# Shaping a nanobody against nucleoside 2-deoxyribosyltransferase

Let's begin with a methionine near the N-terminus of our target, nucleoside 2-deoxyribosyltransferase. Its flexible, greasy side chain lies among several residues of our binder, a nanobody, while its backbone offers hydrogen bonds. Every structure here, and every verdict on binding, comes from computation rather than measurement.

Here is the target: MERSMILYLSGPITGVDNYQEIFRTARGRLAAMGYKVINPAEMIGVLHEGASYEDFLDIDLALLAKADVLVQLPDWEGSRGANRELGFALGTDKIVVSLDSLLGGGDDHGPAGDL

And here is the starting nanobody: QVQLVESGGGLVQAGGSLRLSCAASGSGYSVKIMGWYRQAPGKQRELVAVISNRGAVNYADSVEGRSTISSDNAKNTVYLQLSSLKPEDTAVYYCNAEMRDIITGIRPDSYWGQGTQVTVSS

Predicted starting complex, target first:
Amino acid sequence: MERSMILYLSGPITGVDNYQEIFRTARGRLAAMGYKVINPAEMIGVLHEGASYEDFLDIDLALLAKADVLVQLPDWEGSRGANRELGFALGTDKIVVSLDSLLGGGDDHGPAGDL
Amino acid sequence: QVQLVESGGGLVQAGGSLRLSCAASGSGYSVKIMGWYRQAPGKQRELVAVISNRGAVNYADSVEGRSTISSDNAKNTVYLQLSSLKPEDTAVYYCNAEMRDIITGIRPDSYWGQGTQVTVSS
């Protein structure tokens, strides 16, 4: 029986006013292509208002543990949470890809590469 | 560098089947995900199927149930079996590989084949 490839979205949340829209849009685009996606930004409403950063991170790492692929959203380099997730993914031998790489496969080749 | 070579395209009648192959050649890289995309005239390129180096797969809805992707990791080769072919499946099929440099490992690279034409006649 074939096992589905599970993607996990990793990117900046702290200090990003529209992070939920960014994550939701990325999930929607990948899902439309046929990918199965864990969107950790949807977990914000599961925890109470007093939840700590470490509570969110622990839950996010548990979600990432269930994925095959960490998908790097734009601007991840400056995000402490995204870099911790990357360290976890590399340390647990998960596949790491960029969102742009995955989405580029659904786009026009552009002028130099007409097929 | 890495080269991807597709084969197995051609003309087939509706209801028929094809097997596409894509072999990756080159060194210094670890292939993580391979797959197939297609582009029909006047349309955007779309996902068909992908497989990870550990055998996990995803299929586009348009081919779910009538396609099977598989890999031979020892040969860095991916196969796409298409069955119950329809005229709508007519397109250029491109192999894609998501890879990581063995040494740097952090930023993935993406490589594409030249494409193979599949034409399904009614």
């Amino acid at each position: 029986m074939e096992r589905s490839m599970i993607l996990y979205l990793s990117g900046p949340i702290t200090g990003v006013d529209n992070y939920q829209e960014i994550f939701r849009t990325a999930r929607g685009r990948l899902a439309a292509m046929g990918y199965k996606v864990i969107n950790p930004a949807e977990m914000i409403g599961v925890l109470h208002e007093g939840a700590s950063y470490e509570d969110f991170l622990d839950i996010d790492l548990a979600l990432l543990a269930k994925a095959d692929v960490l998908v790097q959203l734009p601007d991840w380099e400056g995000s402490r949470g995204a870099n911790r997730e990357l360290g976890f993914a590399l340390g647990t031998d998960k596949i790491v890809v960029s969102l742009d790489s995955l989405l580029g496969g659904g786009d026009d080749h552009g002028p130099a590469g007409d097929l | 560098q890495v080269q991807l070579v597709e084969s197995g395209g051609g003309l087939v009648q509706a209801g028929g089947s094809l097997r596409l192959s894509c072999a990756a050649s080159g060194s210094g890289y670890s292939v993580k995900i391979m797959g197939w995309y297609r582009q029909a005239p006047g349309k955007q390129r779309e996902l068909v199927a992908v497989i990870s180096n550990r055998g996990a797969v995803n299929y586009a809805d348009s081919v779910e149930g009538r396609s099977t992707i598989s890999s031979d990791n020892a040969k860095n080769t991916v196969y796409l079996q298409l069955s119950s072919l329809k005229p709508e499946d007519t397109a250029v099929y491109y192999c894609n590989a998501e890879m990581r440099d063995i040494i740097t490992g952090i930023r993935p690279d993406s490589y594409w084949g030249q494409g193979t034409q599949v034409t399904v006649s009614s």

Numbering runs sequentially along each chain, with no antibody scheme. That methionine is the target's M5, and the binder's CDR2 runs alongside it. CDR1 rests on the target's I95, CDR3 reaches its V97 and S101, and the framework meets its M33 and Y35. Each variant is one mutation of the running best, which for now is the starting design.

## I33F

Carrying I33F, the binder is predicted to hold the target far more weakly than the running best does. This CDR1 isoleucine packs against the target's M5 and I95. Phenylalanine keeps both and reaches the target's V97 and L102, while binder K32 gains a salt bridge to target D93. The added contacts don't explain the loss, though a rigid ring may fit awkwardly here.

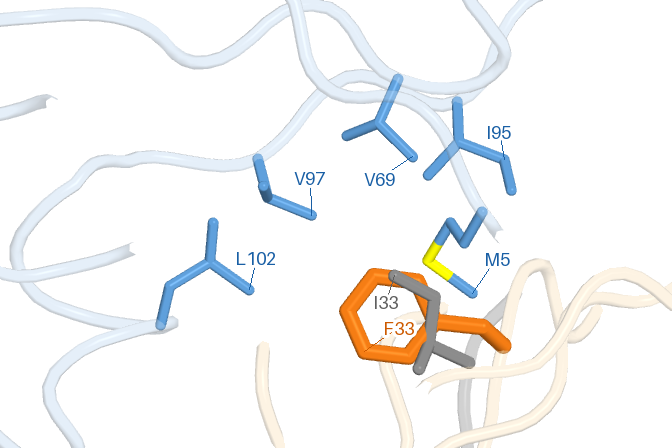
I33F beside the target's M5, I95, V97 and L102, with the old side chain gray, the new one orange and target residues blue. Only one of the repeated predictions is pictured each time, with dashes for its possible hydrogen bonds; some don't hold up in repeat predictions, and the text doesn't count them.

## N58W

For the modelled complex, N58W sharply reduces affinity. In CDR2, asparagine hydrogen-bonds to the backbone of the target's M5 and nestles against M5 and Y35. With tryptophan, no reliable binding arrangement emerges. We can infer that the large ring cannot replace a compact amide in this spot.

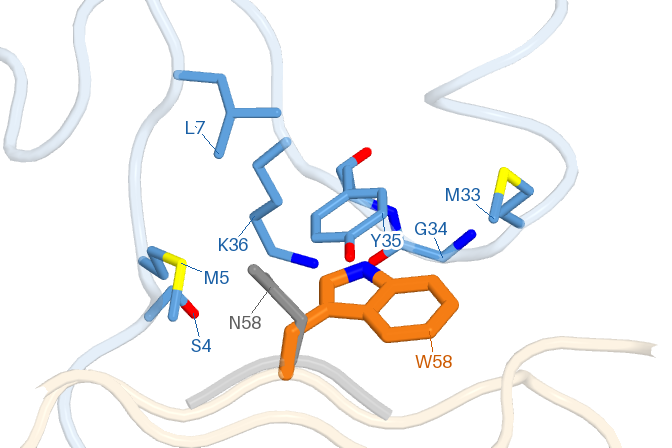
N58W laid onto the earlier design's pose, near the target's M5, G34 and Y35.

## R107P

The R107P variant is expected to bind about as well as the running best. This CDR3 arginine only grazes the target's W76, and proline finds no lasting partner. Framework residues Y37 and Y94 pick up the target's M33 and A112, to no clear benefit. We keep the starting design.

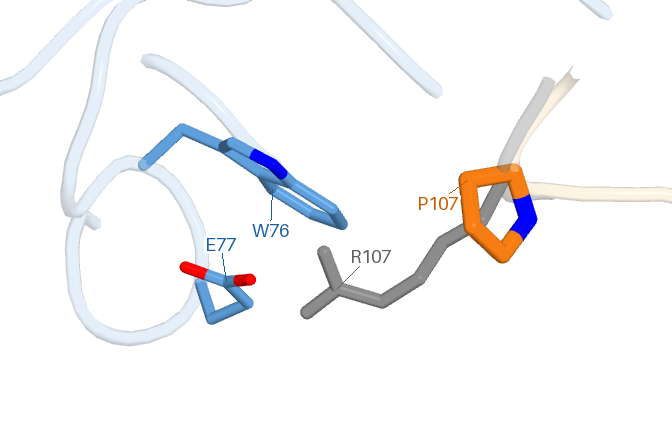
R107P near the target's W76 and E77.

## R107T

With R107T, we get a predicted gain in affinity. Threonine trades arginine's brush with the target's W76 for light contact with its Q72 and V96, and framework Y94 and W112 settle against target A112. Such modest changes leave the cause uncertain, especially as proline also gains the Y94 contact. This becomes the running best.

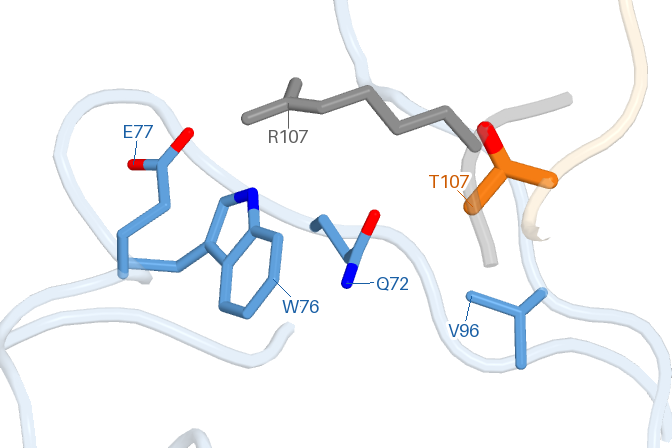
R107T among the target's Q72, W76, E77 and V96.

## V57L

Carrying V57L, the binder forms a weaker predicted interaction. This CDR2 residue lies against the target's E2 and pairs backbone to backbone with its R3 and M5. Leucine preserves all that, and binder E98 gains contact with target V97. But binder Y59 loses both its hydrogen bond and its packing with E2, so the larger hydrophobic group may be disturbing a neighbor.

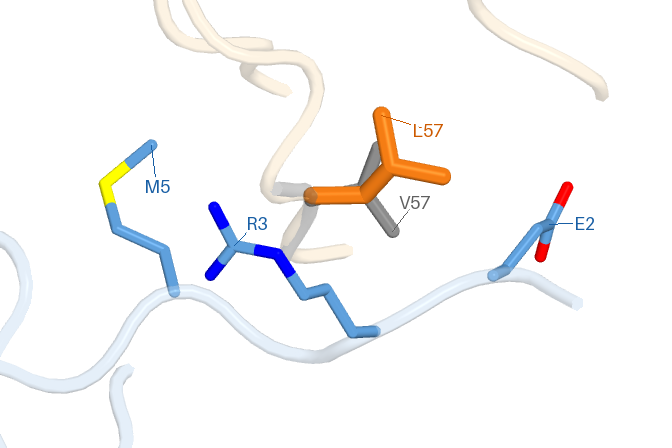
V57L beside the target's E2, R3 and M5.

## V57I

In the computed complex, V57I lowers affinity. Isoleucine retains valine's contacts, yet binder Y59 again stops packing on target E2, and binder V50 lets go of target M5. Even with valine's branching preserved, extra hydrocarbon seems unwelcome beside this glutamate.

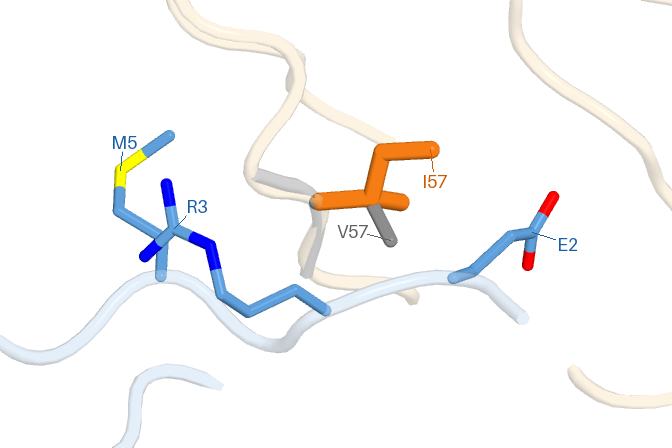
V57I beside the target's E2, R3 and M5.

## N58R

The N58R variant is predicted to bind far worse. Arginine abandons the target's M5 and Y35, instead touching G34 and hydrogen-bonding to its backbone. The binder shifts, losing contacts from its V50, Y94 and W112 to the target's Y35, A112 and D108 respectively. Together with tryptophan, this suggests that asparagine's short reach helps fix the pose.

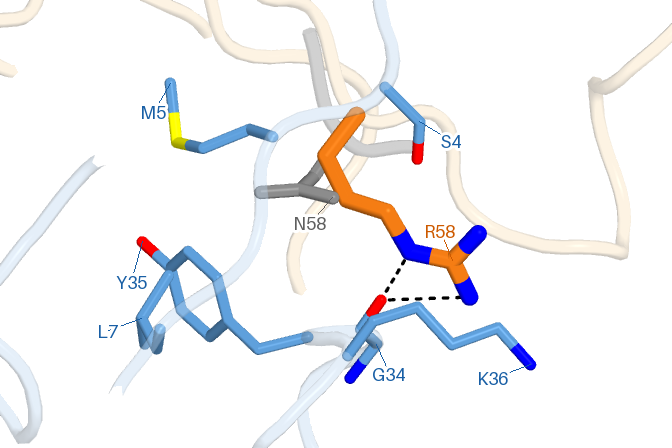
N58R near the target's M5, G34 and Y35.

## V50I

V50I brings a predicted loss of affinity. At the base of CDR2, both valine and isoleucine press on the target's M5 and Y35. Farther away, binder Y94 and W112 lose target A112, and W112 also loses target D108. The added carbon may nudge the binder, but the local contacts give no explanation.

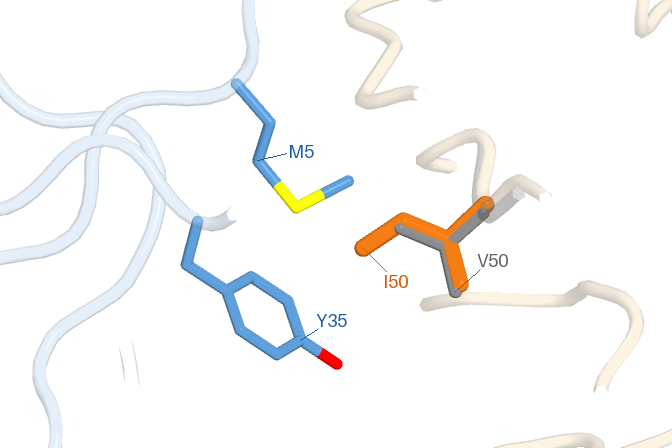
V50I against the target's M5 and Y35.

## V57N

Carrying V57N, the binder matches the running best in predicted strength. Asparagine keeps the contact with target E2 and the backbone pairing, and binder Y59 is undisturbed. So a polar side chain seems acceptable here, although we stay with valine.

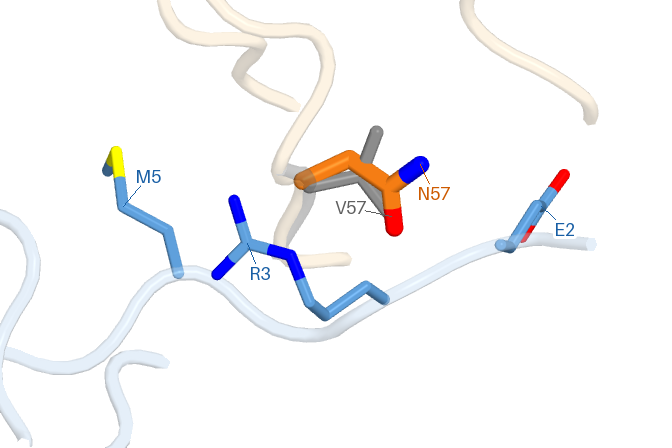
V57N beside the target's E2, R3 and M5.

## D109L

For the modelled complex, D109L is an affinity-reducing change. The binder's CDR3 aspartate both touches and hydrogen-bonds to the target's H109. Leucine still touches the histidine, but its side chain cannot accept a hydrogen bond, which probably accounts for the cost.

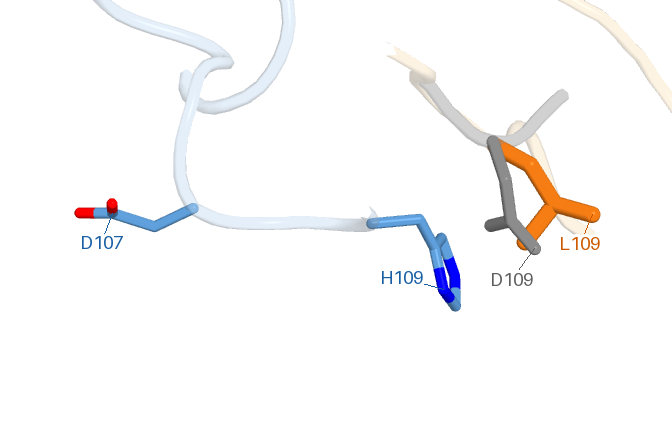
The binder's D109L near the target's D107 and H109.

## Y111H

The Y111H variant should bind about equally well, by prediction. This CDR3 tyrosine leans on target H109, whereas histidine has no consistent contact. Binder Y37 and W112 gain target G105, while the framework contacts with target A112 and D108 disappear. V50I loses those same contacts, so they alone are unlikely to explain its result. Tyrosine stays.

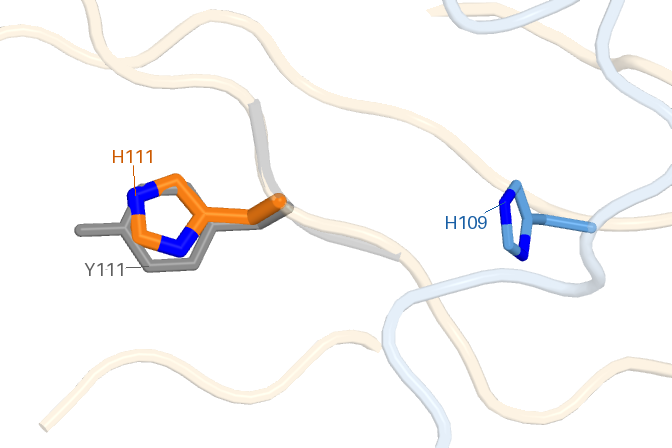
Y111H near the target's H109.

## E98H

For E98H, the prediction is a gain in affinity. This CDR3 glutamate hydrogen-bonds to the target's S101. Histidine instead packs against the target's V97, S101 and L102, and binder T107 gains a hydrogen bond to the backbone of target V96. A largely neutral ring plausibly suits this hydrophobic patch better than a carboxylate, which is costly to strip of water. We carry E98H forward with R107T.

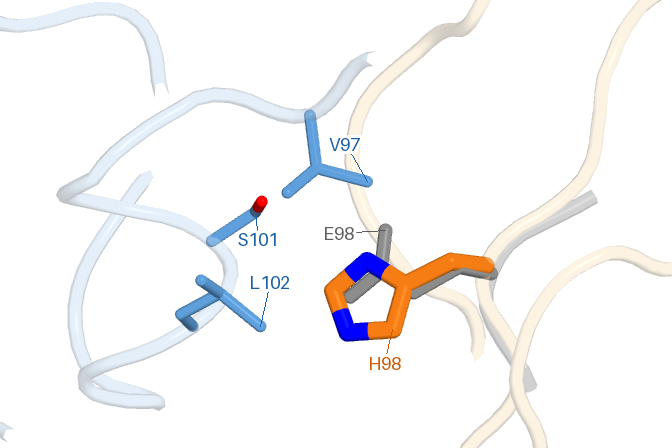
E98H against the target's V97, S101 and L102.

## K32L

Carrying K32L, the binder forms a predicted interaction on a par with the running best. Lysine and leucine both lie against target I95, suggesting that CDR1 uses the lysine's hydrocarbon stem more than its charge. Binder T107 loses its bond to target V96 without evident cost. We keep lysine.

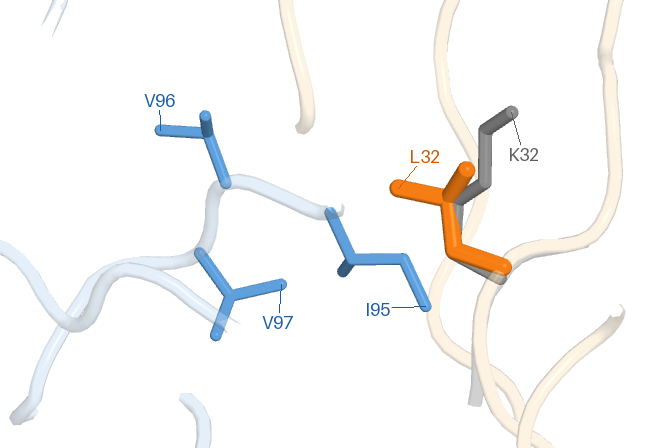
K32L beside the target's I95, V96 and V97.

## V57A

In the model, V57A is neutral for affinity. Alanine still touches target E2 and pairs with the backbone of R3 and M5. Valine stays, but we can now infer that this position works mainly through its backbone: alanine and asparagine are tolerated, while the larger hydrophobic residues are penalized.

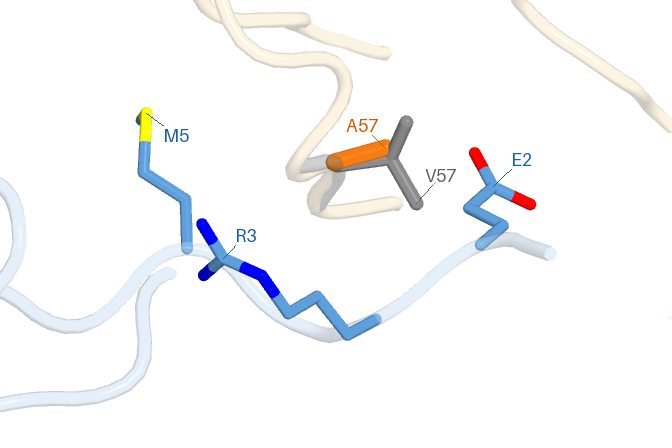
V57A beside the target's E2, R3 and M5.

## T107F

The T107F variant is expected to bind about as well as the running best. Phenylalanine exchanges the hydrogen bond to target V96 for packing on I95 and V96. Binder Y37 gains a hydrogen bond to target Y35, and binder S110 to target D108, but that aspartate also comes near the like charge of binder D109. These effects may cancel, and threonine remains.

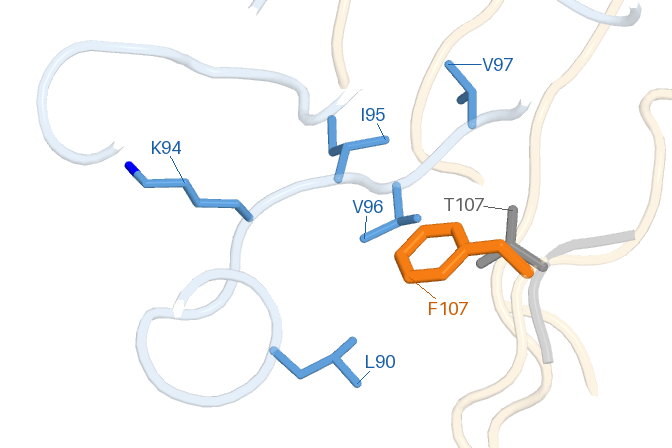
T107F near the target's L90, I95, V96 and V97.

## P108A

P108A yields a predicted affinity gain. In the running best, this CDR3 proline no longer has a stable target contact. Alanine forms a backbone-to-backbone hydrogen bond with the target's V96. Proline lacks a backbone NH and restricts the loop, so replacing it plausibly lets CDR3 pair with that strand.

The neighbors rearrange as well. Binder I106 now packs on the target's helical L86 and L90, and binder T107 switches its hydrogen bond from target V96 to Q72. Binder V50 and H98 give up target M5 and L102 respectively. P108A joins the running best.

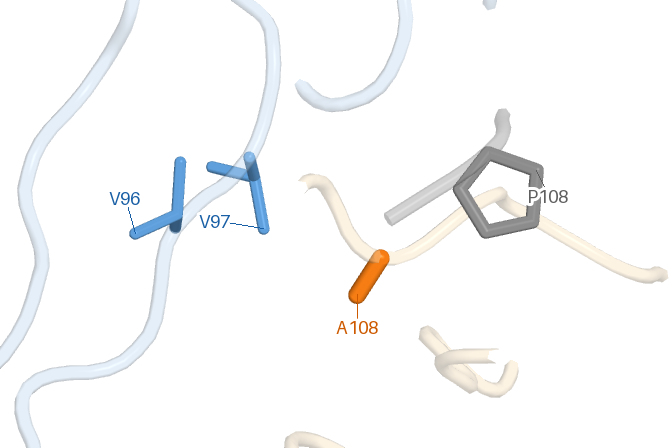
P108A beside the target's V96 and V97, with the old binder laid onto the new pose.

## G55N

Carrying G55N, the binder keeps about the same predicted strength. Either residue at this CDR2 position only skims target R3. Binder R54 gains a backbone hydrogen bond to R3 as A56 loses its packing there, and binder W112 bonds to target D108. With no clear net benefit, glycine stays.

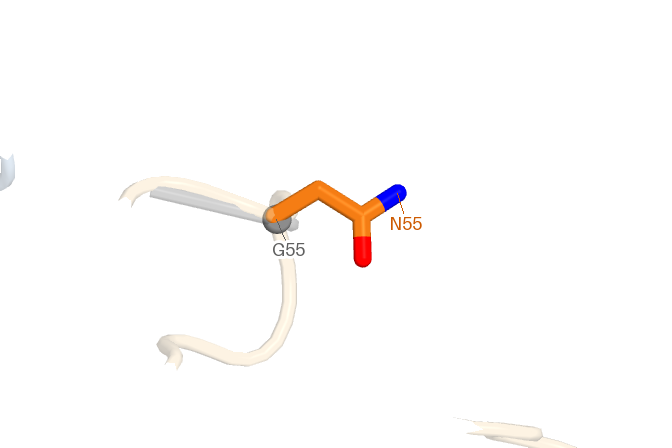
G55N, with no target residue close enough to be drawn.

## T107Q

For the computed complex, T107Q is an affinity-neutral change. Glutamine keeps the hydrogen bond to target Q72 and moves the packing from the target's V96 and V97 to S98. Quite different side chains can apparently serve along this strand, and we retain threonine.

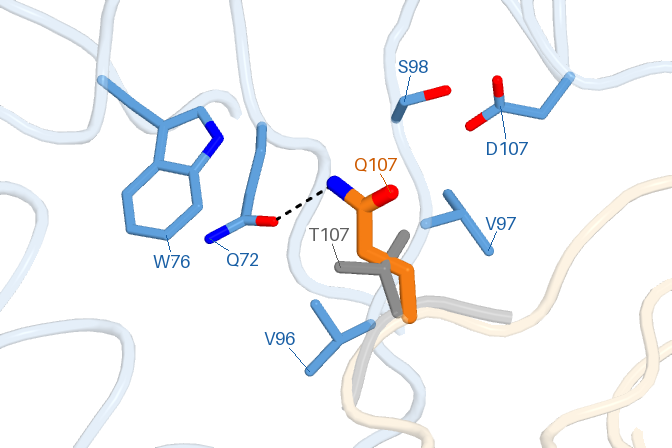
T107Q among the target's Q72, V96, V97 and S98.

## N53T

The N53T variant is predicted to bind much as the running best does. This CDR2 asparagine hardly reaches target I95, and threonine makes no persistent contact. Binder W112 gains a hydrogen bond to target D108, without a clear payoff. The position looks peripheral, and asparagine stays.

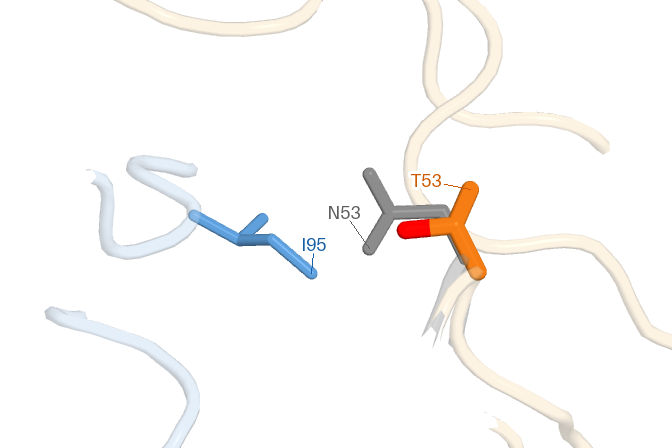
N53T near the target's I95.

## The resulting design

The best design overall is E98H+R107T+P108A, with every mutation in CDR3. It is predicted to bind far better than the start, and its interface is modelled with confidence. In this model, binder H98 both packs on and hydrogen-bonds to target S101.

Here is its sequence: QVQLVESGGGLVQAGGSLRLSCAASGSGYSVKIMGWYRQAPGKQRELVAVISNRGAVNYADSVEGRSTISSDNAKNTVYLQLSSLKPEDTAVYYCNAHMRDIITGITADSYWGQGTQVTVSS

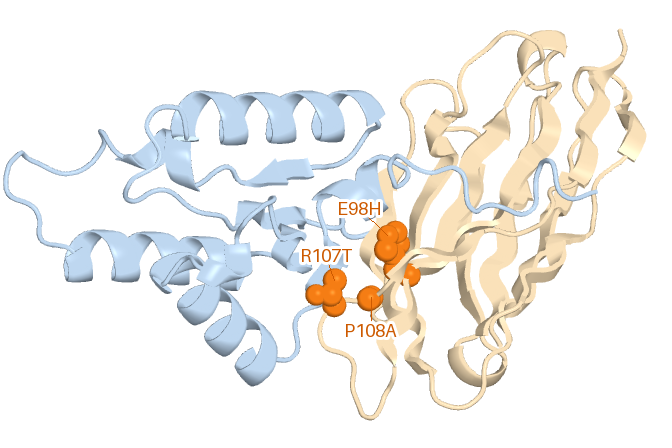
The whole final complex, with the target pale blue, the binder pale orange and the side chains that differ from the start as orange spheres.

## What this target wants

The predictions favor backbone pairing at both ends of the site. In CDR2, binder position 57 pairs with the target's R3 and M5, and accepts valine, alanine or asparagine. Beside it, they favor the compact N58 bonding to M5, and Y59 left free to engage target E2. Binder L47 and Y37 meet target Y35, and R54 supplies a salt bridge to target D93.

In CDR3, they favor alanine over proline at 108 for pairing with target V96, a histidine at 98 against target V97 and S101, and a hydrogen-bonding aspartate over leucine at 109. Binder I106 covers the target's L86 and L90. Threonine is preferred to arginine at 107, with phenylalanine and glutamine each matching threonine where tried.

What the predictions disfavor most is added bulk around the target's M5. Keep isoleucine at binder position 33, valine at 50 and asparagine at 58, and avoid leucine or isoleucine at 57.